The surface to be covered here is mixed: a greasy strip of L111, M112, I115, F126 and M129 on the target's helices, a glycine-rich loop at G45 to G48 that offers exposed backbone and the polar side chain of N46, and a ring of charge, mostly acidic (E54, D122, D127, D130) with lysines at K116 and K118. A binder must bury the grease without stranding charge beside it. The target is a planctomycete protein annotated as a DMP19 C-terminal domain-containing protein, and DMP19 is known as a DNA mimic, which fits an acidic surface. All structures and binding outcomes described below are computed predictions; none has been measured.

Target sequence: MADIDLADVTFERILKQHGDDVDPSKIAKPQQTVMLVYHSFGIIGNGGFQYLFEGDFPGDPEFLLTRQAYKTIGASAASAAFEKAFAVFPNSTPPADIDRRLEMWQSKYKLMDAIKDKSSPDALYFDAMDGVMKKLNAYIKSNDAEFASLPE

The starting binder is a 92-residue minibinder that uses its first two helices. On helix 1, D7, R8, L10, Y11, L14 and K15 face the target; on helix 2, I40, H43, Y44 and R47 do. In the model, L10 and I40 cover the greasy strip, R8 and K15 pair with D130 and D127, and R47 pairs with E54.

Starting binder sequence: MFFFDVDRDLYQFLKDLSKKNNNGSDEISEKELELLDSLIEMHYRIRNADPDDKPELFEKLFEEFVEKYKDADISEEVLEFIIKAFRAMLDR

In silico complex, binder last:
């Protein structure tokens, strides 16, 4: 099975078990980790950190579980991108209020600044994305017992 | 689930162009950069639109995009990227 297929299949199995609107804070840590990394991977790839911060995530309103999930799978380069993104905000923590965090983010970064600033959080994350998927798939394989009971 | 990551793929496209030797085809014009910025803004507006409105909004923004850039000198590589991005925006 190709590496992207493993993460995608595992994510779908988690959603099948818990529903599409599951609160990630209420499921077991290994499944939470896969869910948050896989979801944010697709979002940031399609709109940078701005797209992530546009979202309403009641179970992770300050994105702290998402940031931790990258550390948990050992995706160090992506973790560094998250730390730089979070540094935009007071106390290195995005506000839970969507309008407030978007205003703060947009005061520092414009859409697709990654093209012009290779040190930007988006550029750092885009450069890290291949490593993220490798680490996520390794994490799933190392914790296969935690996913074995999920529906096919 | 993830077909074409418009922002990541644009970043990678431009990064790959900058790595090639200077054979003329890897230098992107300021007008082409402006066009690619407009494409990303179009993507942003479409993804934030009500799903029922997306086809009409896409058609409107596509026509405006074509009119604005119809006379621009666009390389084949940039044109191919634009076509892929438009297809990704239509794919629901």
């Amino acid at each position: 099975m190709a590496d992207i297929d493993l993460a995608d299949v595992t994510f779908e199995r988690i959603l099948k078990q818990h529903g599409d609107d599951v609160d990630p804070s209420k499921i077991a840590k290994p499944q939470q980790t896969v869910m948050l990394v896989y979801h944010s991977f697709g979002i940031i790839g399609n709109g940078g950190f701005q797209y992530l911060f546009e979202g309403d995530f009641p179970g992770d309103p300050e994105f702290l579980l998402t940031r931790q999930a990258y550390k948990t799978i050992g995706a160090s380069a992506a973790s560094a991108a998250f730390e730089k993104a979070f540094a935009v905000f007071p106390n290195s923590t995005p506000p839970a209020d969507i309008d407030r965090r978007l205003e703060m983010w947009q005061s520092k970064y414009k859409l697709m600044d990654a093209i012009k600033d290779k040190s930007s959080p988006d550029a750092l994350y885009f450069d890290a994305m291949d490593g993220v998927m490798k680490k996520l798939n390794a994490y799933i394989k190392s914790n296969d017992a935690e996913f074995a009971s999920l529906p096919e | 689930m993830f077909f074409f990551d418009v922002d990541r793929d644009l970043y990678q496209f431009l990064k790959d162009l900058s790595k090639k030797n200077n054979n003329g085809s890897d230098e992107i014009s300021e007008k082409e950069l402006e066009l690619l910025d407009s494409l990303i803004e179009m993507h942003y507006r479409i993804r934030n639109a009500d799903p029922d409105d997306k086809p009409e909004l896409f058609e409107k923004l596509f026509e405006e995009f074509v009119e604005k850039y119809k006379d621009a000198d666009i390389s084949e590589e940039v044109l191919e990227f634009i076509i892929k991005a438009f297809r990704a925006m239509l794919d629901r």

The first variant changes F to S at position 4. F4 lies in the binder's loop just before helix 1 and only grazes the target's N46. The substitution is strongly disfavored by the calculation, and the baseline stays as it is. S4 gives no pose reliable enough to read contacts from. A likely reason is the loss of a large aromatic side chain for a small polar one, though F4's slight touch on the target doesn't by itself explain so large a drop.

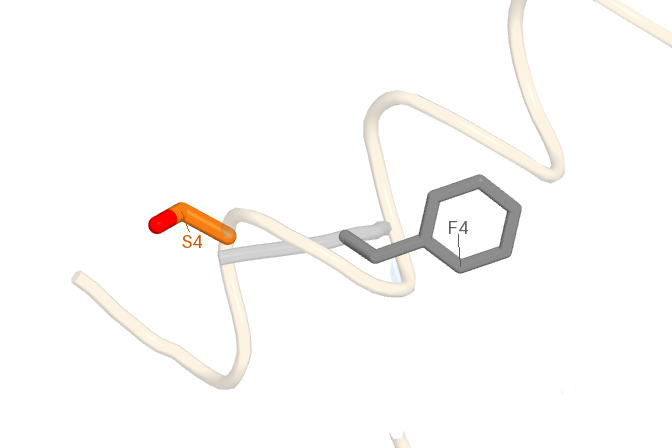
F4S, with the variant laid onto the earlier design's pose; the old side chain is gray and the new one orange, and no target residue is close enough to be drawn in blue. Throughout, dashed lines are the polar contacts of just the one model drawn; the description keeps to bonds found in a majority of the models.

Next comes K to R at position 15, toward the end of helix 1, where K15 forms a salt bridge with the target's D127. This variant underperforms in silico and is set aside. Again the model settles on no dependable placement. Arginine keeps the positive charge, so charge alone can't account for the result, and the contacts offer no further explanation.

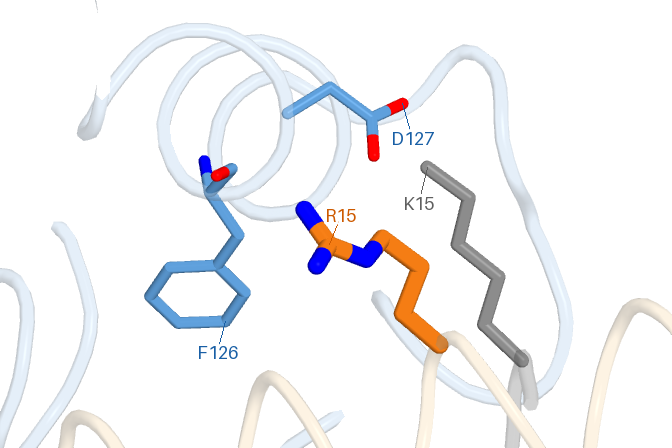
K15R, with the variant laid onto the earlier design's pose, near the target's F126 and D127.

The same position is then changed from K to G, which removes the side chain that reaches D127. The substitution is computed to be unfavorable, and K15 stays in the baseline. No trustworthy pose emerges here either. Glycine has nothing with which to answer D127's negative charge, which probably hurts, but the arginine result warns that position 15 asks for more than a positive charge.

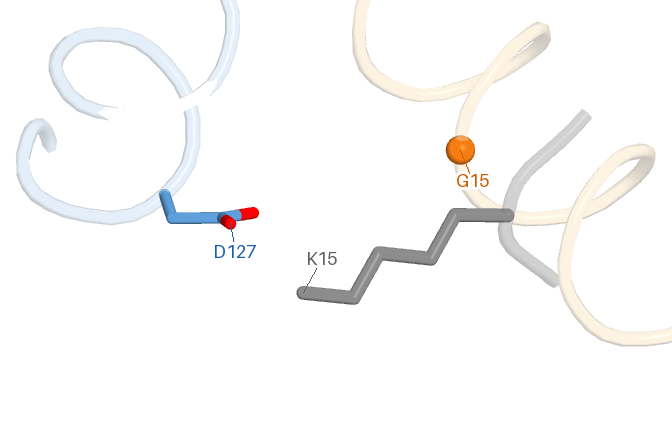
K15G, with the variant laid onto the earlier design's pose, near the target's D127.

At position 2, in the loop near the start of the chain, F becomes H. F2 makes only slight contact with the target's F41. The variant outperforms the baseline in silico, so H2 is carried forward. H2 now rests against the target's I4, and D7 gains a backbone-to-backbone hydrogen bond with G45. One plausible reading is that a more polar ring suits this thinly covered edge better than phenylalanine does.

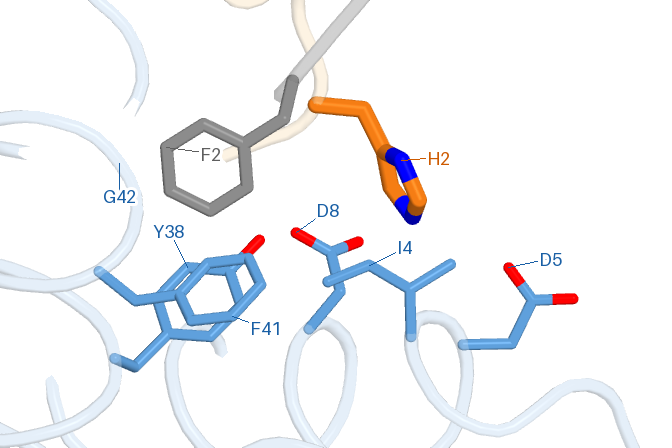
F2H, with the target's I4, D5, D8, Y38, F41 and G42.

A double variant follows: D to W at position 7 and I to F at position 40. D7, in the first turn of helix 1, contacts N46, G47, M112 and F126 and holds the backbone hydrogen bond with G45; I40, on helix 2, covers L111 and M112. Together the substitutions are expected to hurt, and neither is kept. The binder shifts in the model. W7 lies against G47, L111, M112 and F126 but loses N46 and the bond with G45, while F40 hardly meets M112. Y44 trades L111 for Y51, and N48 loses its hydrogen bond to E54. Added bulk at both positions may be what pushes the helices out of place, but the pair can't be separated.

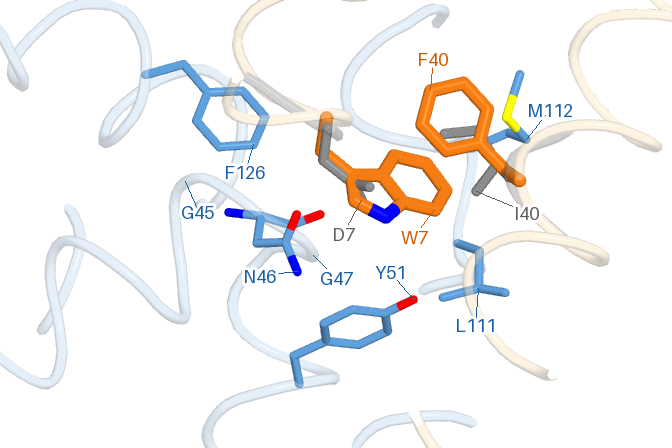
D7W and I40F, with the target's G45, N46, G47, Y51, L111, M112 and F126.

Two helix 2 positions change next, D to S at 37 and H to N at 43. D37 has no lasting contact with the target; H43 packs against N46 and hydrogen-bonds to its backbone. The modelled interaction gets stronger, and both S37 and N43 join the baseline. S37 now touches M112. N43 keeps the bond to N46's backbone and adds another hydrogen bond to N46. There are costs: D7's backbone bond with G45, L10's contact with M112 and N48's bond to E54 all disappear. Swapping a charged side chain for a small neutral one beside greasy M112 is a reasonable source of gain, though the share owed to each substitution is unknown.

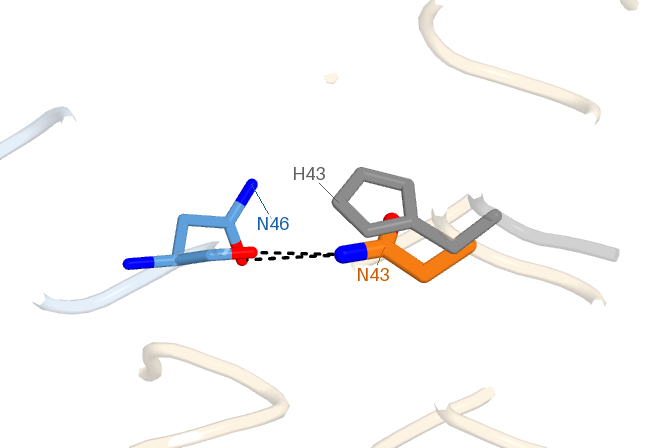
H43N, with the target's N46.

The next variant pairs D to M at position 7 with R to Y at position 47. D7 packs on N46, G47 and F126; R47, far along helix 2, lies on Y51 and forms a salt bridge with E54. The calculation disfavors the pair heavily, and the baseline is unchanged. The pose moves, leaving M7 with only a light touch on I115. Y47 contacts Y51 and E54, but without a charge to pair with E54. H2 picks up F41, G42 and G45, while D5 loses G45, V6 loses its backbone hydrogen bond to N46, and R8 loses its backbone bond with G45. The lost positive charge opposite E54 is one likely contributor; the pairing hides how much belongs to M7.

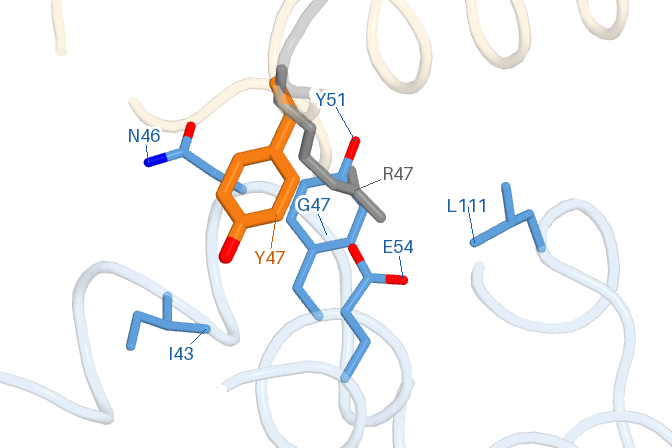
R47Y, with the target's I43, N46, G47, Y51, E54 and L111.

Helix 2 changes again, with L to E at position 33 and I to L at position 40. L33 lightly touches I115, and I40 packs on M112 and I115. This pair is predicted to be an improvement, and E33 and L40 are carried forward. E33 packs on K116 and forms a salt bridge with it, and L40 sits on L111 and M112. D7 gains I115, L10 regains M112 and Y44 regains E54, although L14 loses I115 and N43 loses one of its bonds to N46, keeping the one to the backbone. Opposite charges meeting at E33 and K116 offer the simplest explanation, with L40 preserving a greasy contact.

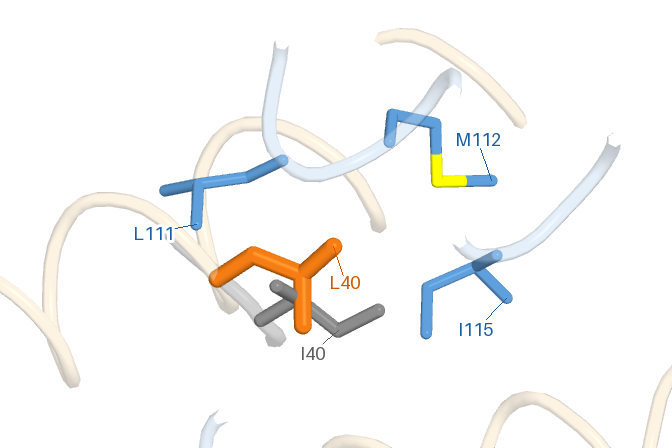
I40L, with the target's L111, M112 and I115.

Now D becomes N at position 7 and S becomes A at position 18. D7 packs on N46, G47, I115 and F126, with its negative charge close to that of D122; S18, at the far end of helix 1, just reaches K118. The variant is disfavored in silico, and D7 and S18 remain. N7 keeps all of D7's packing and adds a hydrogen bond to the backbone of G47, while A18 has no stable contact. D26 forms a salt bridge with K116 and L40 gains I115, but S37 loses M112 and Y44 loses L111. On paper, asparagine relieves a repulsion and gains a bond, so the contacts don't explain this result.

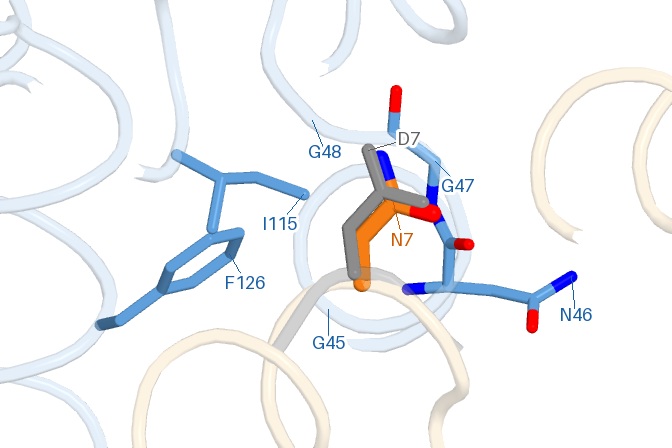
D7N, with the target's G45, N46, G47, G48, I115 and F126.

D to Q at position 7 is then combined with R to Y at position 8. D7 has the contacts just described; R8 packs on G45, F126 and M129, shares a backbone hydrogen bond with G45 and forms a salt bridge with D130. The outcome is a large predicted loss, and neither substitution is adopted. Q7 keeps the old packing and adds a backbone-to-backbone bond with N46. Y8 keeps R8's packing and backbone bond but can't pair with D130. Y11 gains I115 and D26 gains K116, while N43 loses its bond to N46's backbone and Y44 loses L111. Losing a positive charge next to D130 probably matters, but Q7 may matter as well.

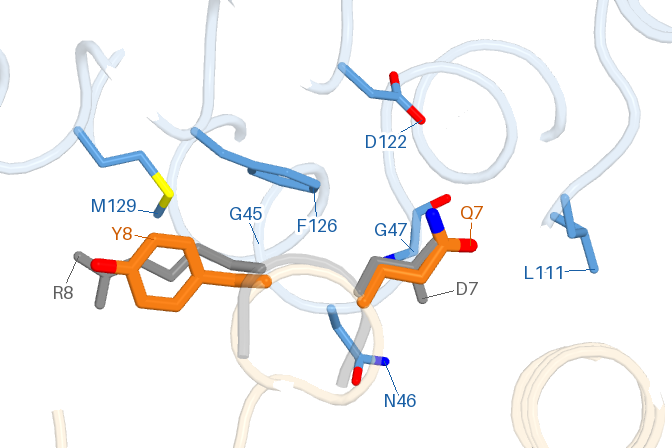
D7Q and R8Y, with the target's G45, N46, G47, L111, D122, F126 and M129.

S to E at position 18 comes with R to Q at position 92, in the loop at the chain's end. S18 grazes K118, and R92 grazes N46. The computed effect is neutral, and the baseline is retained. E18 forms a salt bridge with K118, and Q92 still only brushes N46. Meanwhile R8 loses its salt bridge with D130 and Y44 loses L111. A new charge pair at one end may be offset by the one lost at the other.

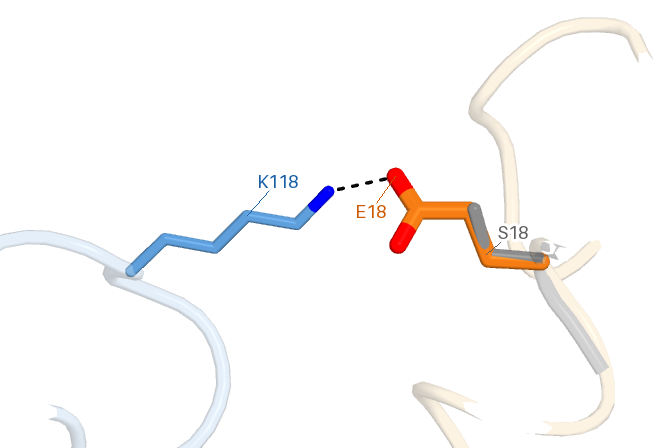
S18E, with the target's K118.

D to Q at position 7 returns, this time with L to E at position 79 on helix 4, a residue with no steady contact with the target. The variant is computed to be strongly unfavorable, and D7 and L79 stay. Q7 again keeps D7's packing and gains the backbone bond with N46; E79 still meets nothing on the target. Y11 and L40 gain I115, E33 gains M112 and Y44 loses L111. Most of these changes look helpful, so the contacts leave the result unexplained. A charge replacing grease at position 79 might disturb the binder itself.

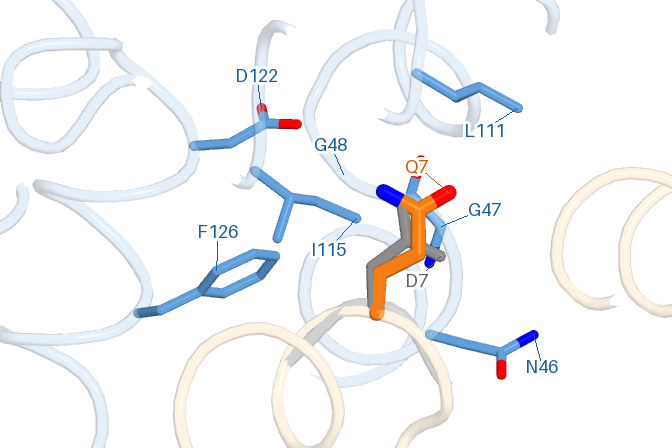
D7Q, with the target's N46, G47, G48, L111, I115, D122 and F126.

Another variant joins D to Q at position 7 to Y to H at position 69, on helix 3, where the tyrosine has no lasting contact with the target. It is expected to hurt badly, and the baseline holds. Q7 makes the same contacts as before, and H69 remains clear of the target. Y11 and L40 gain I115, while S37 loses M112. Q7 has now fared very poorly beside three different partners, which points toward position 7 without isolating it. Its visible contacts give no reason.

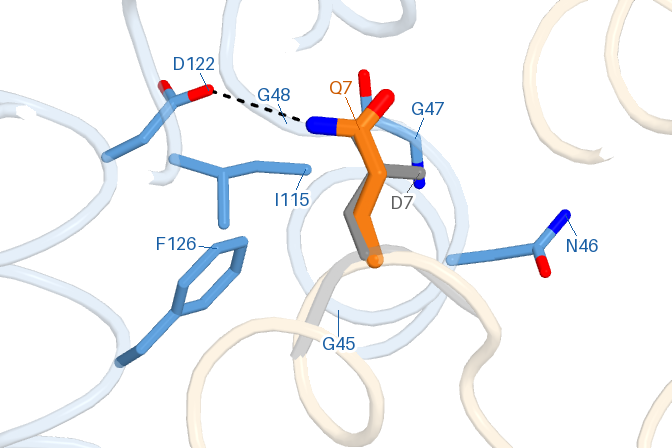
D7Q, with the target's G45, N46, G47, G48, I115, D122 and F126.

R to Y at position 8 is tried with R to Q at position 92. R8 has its packing, its backbone bond with G45 and its salt bridge with D130; R92 only skims N46. The modelled interaction gets much weaker, and both arginines stay. Y8 keeps everything except the salt bridge, Q92 loses its faint contact, and Y44 loses L111. Since Q92 came with a neutral result beside E18, suspicion falls on Y8, which puts an uncharged ring near acidic D130.

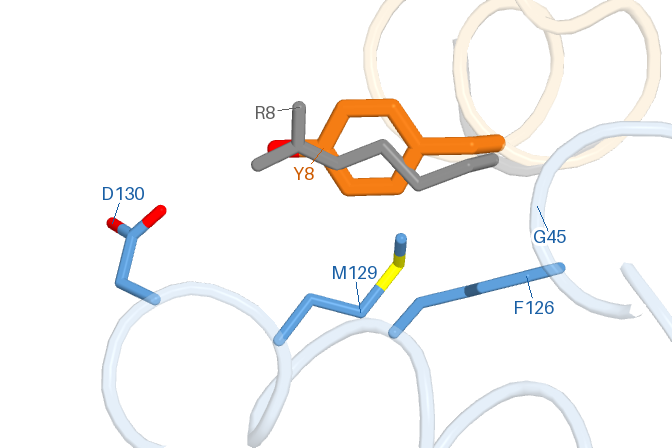
R8Y, with the target's G45, F126, M129 and D130.

Position 7 then goes from D to K, again with R to Y at position 8. The starting contacts are those of the baseline: D7 beside D122, R8 paired with D130. The pair underperforms in silico and is not kept. K7 forms a salt bridge with D122, a backbone bond with N46 and a hydrogen bond to the backbone of L111, though it no longer packs on N46 or I115. Y8 lacks the link to D130. N43 and Y44 gain hydrogen bonds to Y51, but L10 loses M112 and Y44 loses L111. The new charge pair at D122 evidently doesn't make up for the rest, perhaps because greasy contact and the charge at position 8 are both reduced.

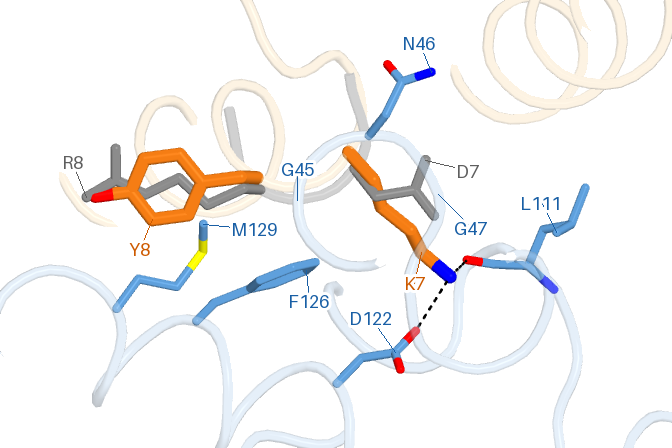
D7K and R8Y, with the target's G45, N46, G47, L111, D122, F126 and M129.

The same R to Y at position 8 is paired with D to T at position 7. D7's packing and R8's salt bridge are again at stake. The calculation places this variant far below the baseline, which stands. The pose shifts: T7 barely meets I115, and Y8 leaves G45, F126 and M129 to pack on I115. F4 moves onto A114 and F126, and Y11 onto K116, while D5 loses G45, V6 loses its backbone bond to N46, and L10 loses M112. Losing R8's charge is again a likely factor, but threonine's part can't be separated.

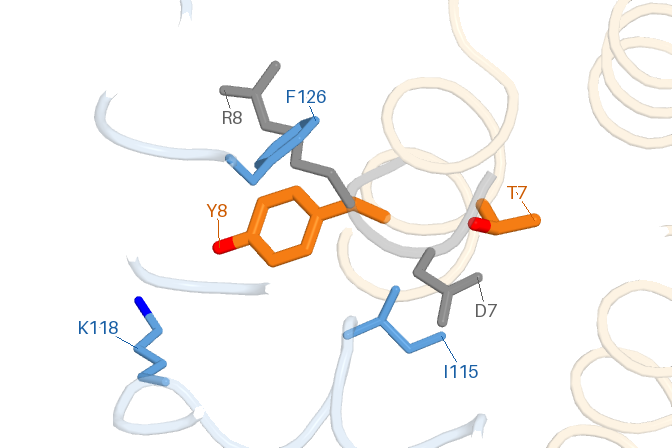
D7T and R8Y, with the old binder laid onto the new pose, near the target's I115, K118 and F126.

The overall best is therefore the baseline that carries F2H, L33E, D37S, I40L and H43N. It is predicted to be far better than the starting binder.

Final binder sequence: MHFFDVDRDLYQFLKDLSKKNNNGSDEISEKEEELLSSLLEMNYRIRNADPDDKPELFEKLFEEFVEKYKDADISEEVLEFIIKAFRAMLDR

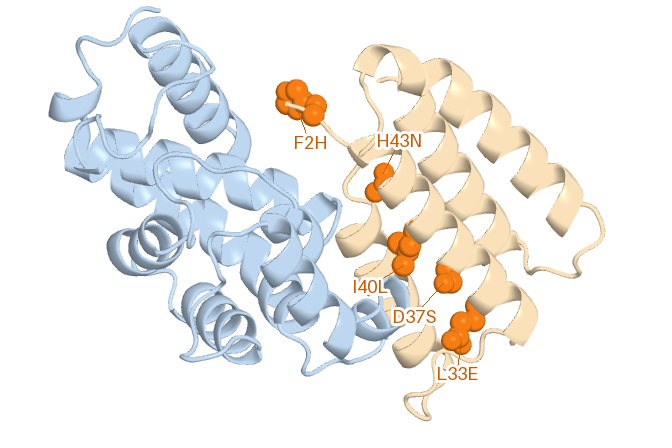
The whole final complex, with the target in pale blue, the binder in pale orange, and the side chains that differ from the start as orange spheres.

What the predictions favor is a binder that matches this target patch by patch. The greasy strip wants medium-sized hydrophobic side chains: L10 on M112 and I115, and L40 on L111 and M112, with small, neutral S37 beside M112. Phenylalanine at position 40 fared worse, though only alongside W7. The acidic rim wants positive charge: R8 near D130, K15 at D127 and R47 at E54. Tyrosine at position 8 lost every time, always with a partner, and tyrosine at 47 lost beside M7. At position 15 even arginine fell short, so lysine is the safer choice. Near K116, a negative side chain such as E33 is favored, but the same idea at K118 brought no gain.

The glycine loop and N46 are met by backbone bonds from V6 and R8 and by the side chain of N43. Position 7 is the puzzle. Aspartate sits close to D122's like charge, yet tryptophan, methionine, asparagine, glutamine, lysine and threonine all did worse, each in company with another substitution. The prudent course is to keep D7 and not to trust an added hydrogen bond or salt bridge there as a sign of improvement. F4 also deserves to stay, despite its faint contact with the target, while position 2 accepts histidine. Above all, avoid removing positive charge from the acidic rim, and avoid bulky changes that may shift the helices off the strip.